# Substitutions in a minibinder against a DUF4276 domain-containing protein

The starting design was a 65-residue minibinder that laid two helices across helices and loops of its target, a DUF4276 domain-containing protein from Actinomycetes.

Target sequence: MRQMAVLVEGQTEEAVVEEVLAPAARARDVSLLPIIVQTSTTHRGGGHWKHYDRMLRTFLSQPHWSRVGLVVDYYGYPPGAPGRTGGLSGEASRQALVSALRAQYPDARFHPLIMPHEIEALVLAAVAAGAGDGILTRSALATLQRAVRQAGGAEKVNTGADRSPSRRLAHADPDYSKTVTGPLLLVEAGLPALLRGCPTFAAWWTGLLAPTGAGGGS

Starting design: MTREEIKAEVFRGKHALIAAWKEWERRVAAGELSDEERDRLLAELIARFIALGEEFFRKRAEADR

On binder helix 1, R3 and K7 formed salt bridges with target D133, K14 hydrogen-bonded to the target backbone at I135, and L17, I18 and W21 gathered around target V180. On helix 2, F49, F56 and F57 covered a largely hydrophobic target surface including I135, P183, L184 and V187, while R60 paired with target E188. Nothing was measured; all structures and binding effects were computed.

## 1. R60E

R60E was predicted to bind far worse than the starting design, and the mutant could not be placed reliably. Glutamate put a negative charge where arginine had paired with target E188, probably turning attraction into repulsion.

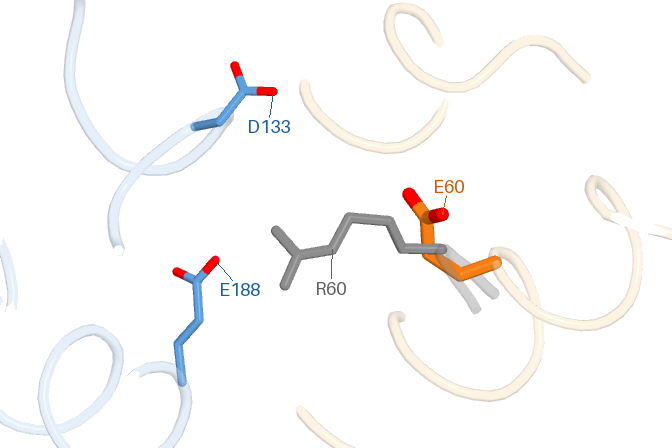
R60E overlaid on the parent pose near target D133 and E188, with the old side chain gray, the new one orange and target residues blue. Here and below, any dashes link polar atoms that lie close in one sampled model; only those that persist from model to model count as bonds in the text.

## 2. K14Y

With K14Y, the modelled interface deteriorated sharply. Lysine had bonded to the backbone of target I135 and rested against L184. No dependable binding mode emerged for tyrosine, whose rigid, uncharged ring may have suited this site poorly.

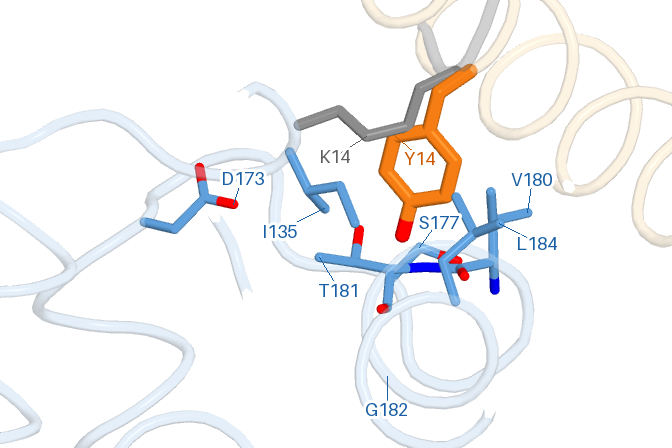
K14Y overlaid on the parent pose, with target residues including I135, D173 and L184.

## 3. W21Y

W21Y was predicted to be severely damaging. Tryptophan had lain against target loop residues T179 and V180. The mutant's position was uncertain, but the smaller ring plausibly covered this loop less well.

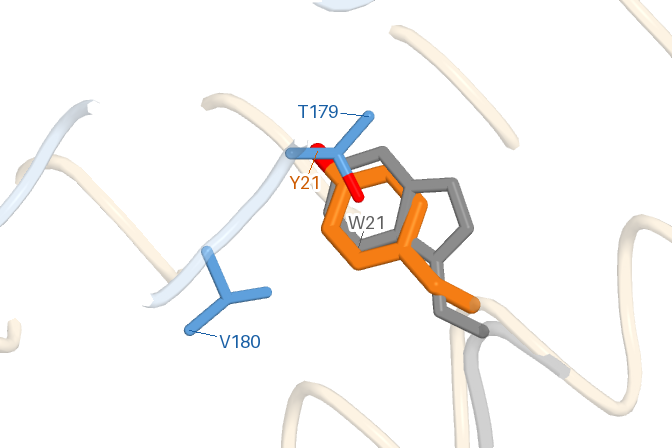
W21Y beside target T179 and V180.

## 4. I18S

I18S was predicted to destabilize the complex greatly, leaving no well-defined arrangement. Isoleucine had contacted target S177 and V180, and small, polar serine probably offered too little nonpolar surface to replace it.

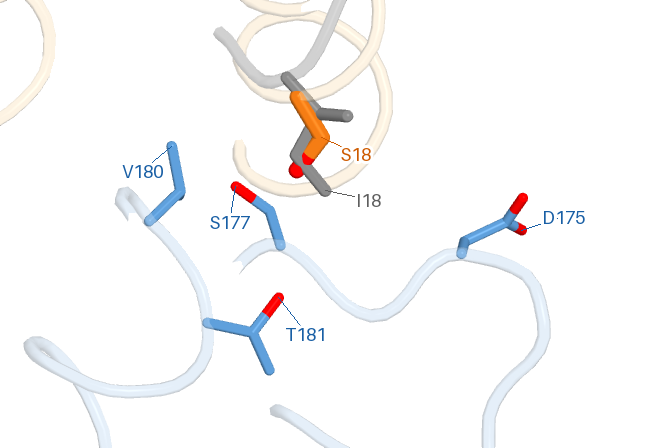
I18S with target D175, S177, V180 and T181.

## 5. R60L

The R60L mutant was predicted to bind much worse, and its placement was unresolved. Leucine could neither repel target E188 nor pair with it, suggesting that losing arginine was costly even without charge reversal.

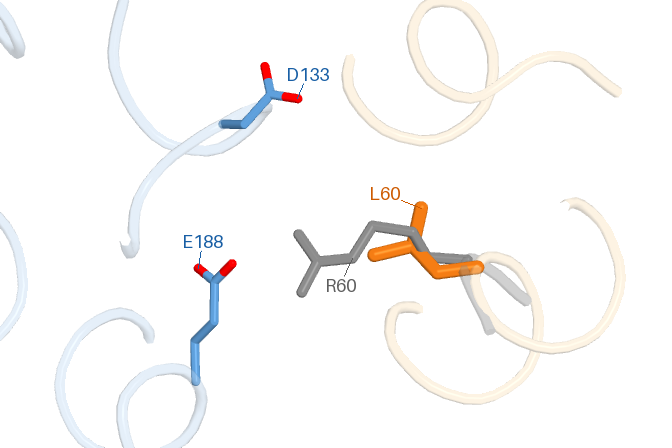
R60L overlaid on the parent pose near target D133 and E188.

## 6. F11Q

With F11Q, the modelled interface improved greatly. On helix 1, phenylalanine had only grazed target G134 and I135, whereas glutamine hydrogen-bonded to the backbone of both. Its amide probably satisfied exposed loop groups that a nonpolar ring could not.

Elsewhere, binder F57 gained contact with target L184, while binder K7 and W21 lost packing against target D133 and V180, respectively. This mutant became the parent sequence.

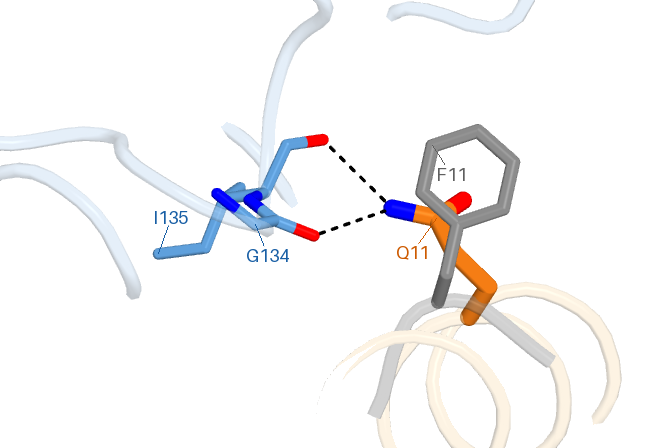
F11Q beside target G134 and I135.

## 7. R60W

R60W was predicted to bind far worse than the new parent sequence. There, arginine had paired with target E188 and bonded to the backbone of D133; tryptophan merely leaned on V187 and E188. The binder shifted, its R3 and K7 lost their salt bridges to target D133, and its E4 approached that like-charged residue. New contacts from K7 to target I135 and the D133 backbone apparently did not compensate.

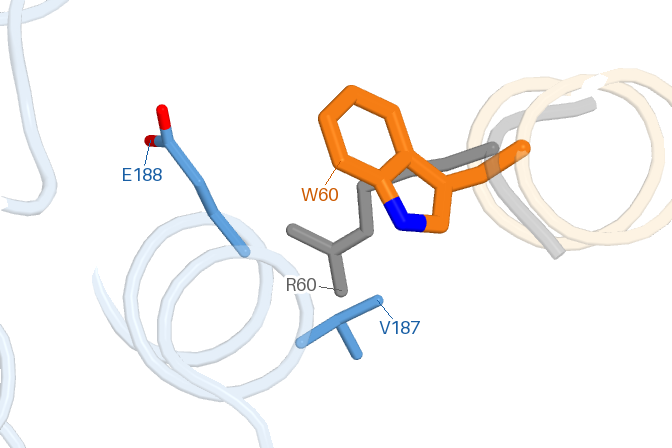
R60W near target V187 and E188, with the parent binder overlaid on the mutant pose.

## 8. F49R

F49R was predicted to be advantageous. On helix 2, phenylalanine had touched both hydrophobic target residues and the acidic E19. Arginine kept the packing against V180, P183 and L184, though not V187, and added a salt bridge to E19 and a hydrogen bond to the T179 backbone. A long aliphatic stem with a charged tip seemed to suit this mixed surface.

Binder W21 also regained target V180 and hydrogen-bonded to the target's Q11, while binder F57 lost target L184. The parent sequence now carried F11Q and F49R.

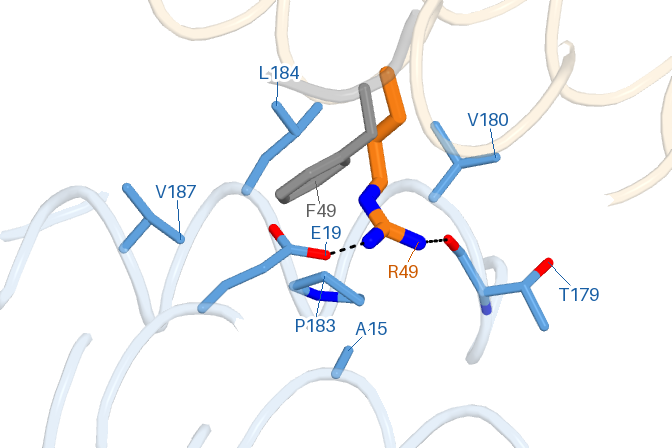
F49R among target residues including E19, T179, V180, P183 and L184.

## 9. K7R

K7R was predicted to be tolerated, with no clear gain, and was not retained. Both side chains formed a salt bridge with target D133 and lay against G134, so either positive group appeared sufficient.

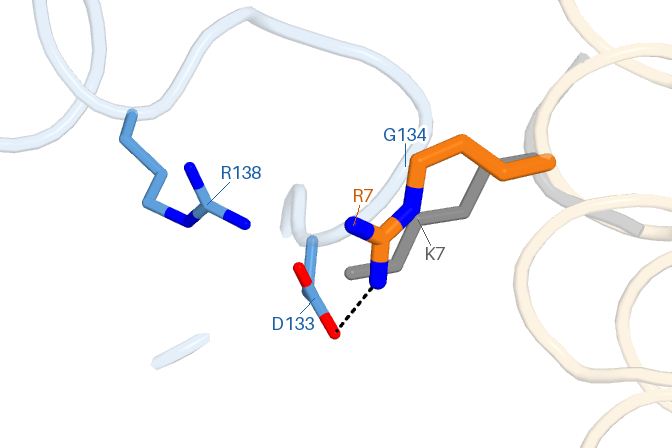
K7R with target D133, G134 and R138.

## 10. K14Y

Repeated in the current parent sequence, K14Y was predicted to be highly damaging. Tyrosine contacted target I135, V180 and T181 and hydrogen-bonded to D173 and T181, but gave up lysine's bond to the I135 backbone. These contacts alone did not explain the decline; losing a positive charge near target D173 may have mattered.

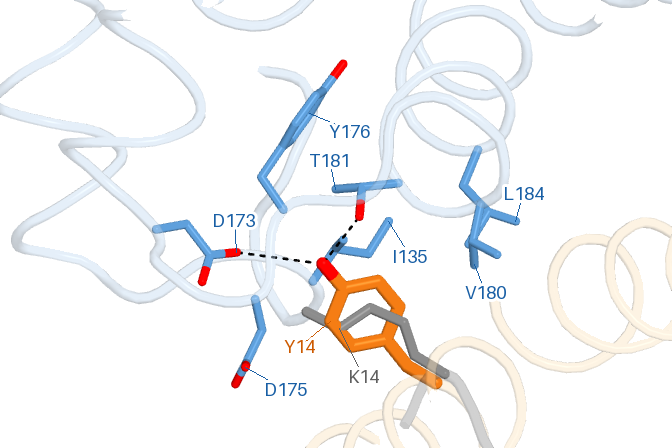
K14Y among target residues including I135, D173, V180 and T181.

## 11. F57N

The modelled interface fared about the same with F57N, and the parent sequence was kept. Phenylalanine had rested on target V187 and E188, whereas asparagine scarcely reached E188. The ring's packing therefore seemed to contribute little.

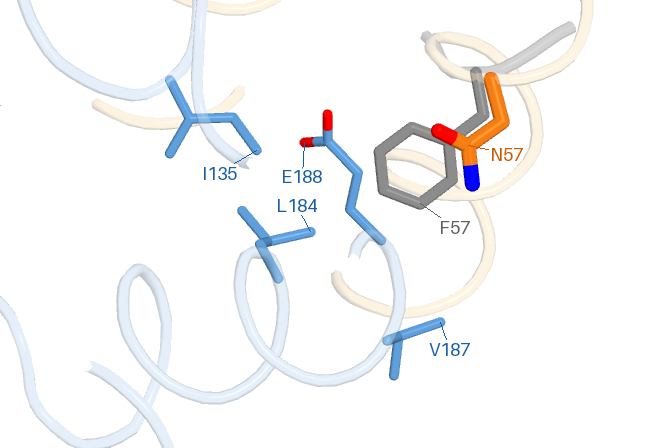
F57N with target I135, L184, V187 and E188.

## 12. H15Y

H15Y was predicted to bind about as well as the parent sequence and was not carried forward. Tyrosine stayed against target D175 but lacked histidine's hydrogen bond to it, suggesting that this bond was dispensable.

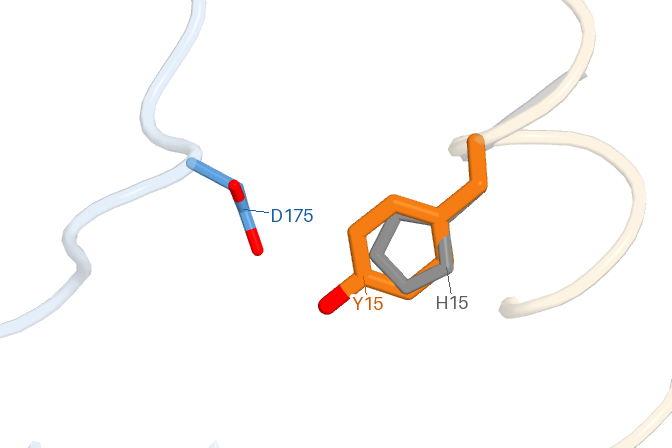
H15Y beside target D175.

## 13. R49Y

R49Y was predicted to destabilize the complex severely. Tyrosine touched target E19, P183 and L184 but made neither the E19 salt bridge nor the T179 backbone bond. The binder moved, separating its W21 from target Q11 and V180, and its I50 from target E19. As with phenylalanine, an aromatic ring appeared unable to match arginine's polar anchoring.

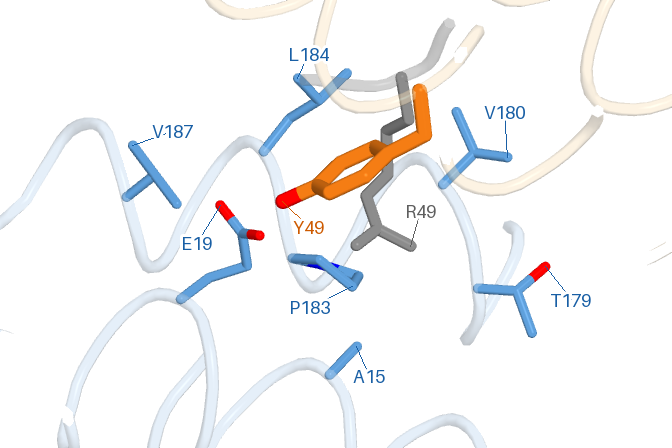
R49Y among target residues including E19, T179, P183 and L184.

## 14. I18T

Predicted binding was essentially unchanged by I18T, which was not adopted. Threonine kept contact with target S177 but lost V180, while binder K14 gained a salt bridge to target D173. Its branched shape may have preserved more of isoleucine's role than serine did, although serine had been tried in a different parent sequence.

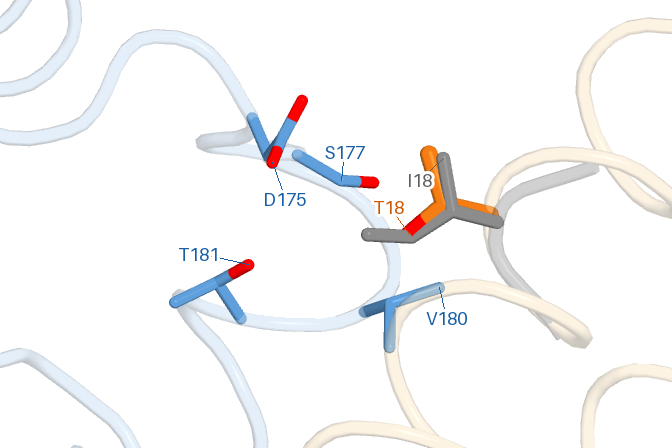
I18T with target D175, S177, V180 and T181.

## 15. V10E

The modelled interface deteriorated steeply with V10E. On helix 1, valine had only brushed target G134, and glutamate made similarly marginal contact with D133 and G134. Direct contacts explained little, although repulsion from target D133 was a possible cause.

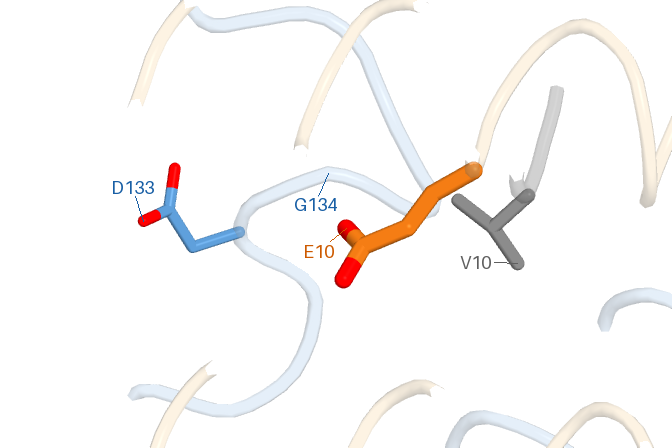
V10E near target D133 and G134.

## 16. K14R

K14R was predicted to be tolerated without clear benefit, so the parent sequence stood. Arginine exchanged the bond to the target I135 backbone for a salt bridge with D173 and hydrogen bonds to T181 and the D175 backbone. Taken with the tyrosine mutants, this suggested that a flexible, positive side chain mattered more than any particular hydrogen bond.

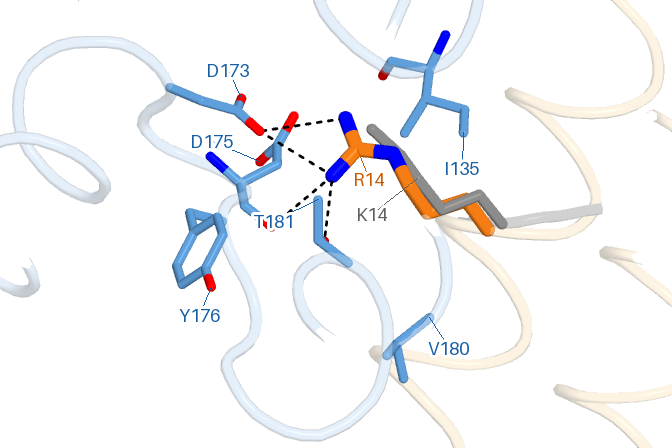
K14R among target residues including I135, D173, D175 and T181.

## Final design and target preferences

The best design carried F11Q and F49R and was predicted to bind far better than the starting design, with a confidently modelled interface.

Final sequence: MTREEIKAEVQRGKHALIAAWKEWERRVAAGELSDEERDRLLAELIARRIALGEEFFRKRAEADR

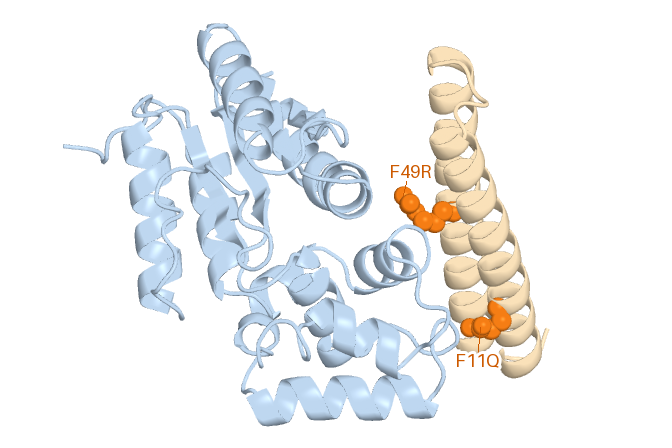
The final complex, with the target pale blue, the binder pale orange and the substituted binder side chains Q11 and R49 as orange spheres.

The predictions favored positive binder side chains facing the target's acidic residues: arginine at 49 for E19, arginine at 60 for E188, and lysine or arginine at 7 for D133 and at 14 near D173. They also favored glutamine at binder position 11, bonding to the target backbone at G134 and I135. Against the target loop from S177 to V180, they preferred tryptophan at binder position 21 and a branched residue, isoleucine or threonine, at 18. Binder positions 15 and 57 each tolerated the one alternative tried.

The changes predicted to be worth avoiding in the binder were removal of the positive charge at 14, 49 or 60, tyrosine at 21, serine at 18, and glutamate at 10, close to target D133.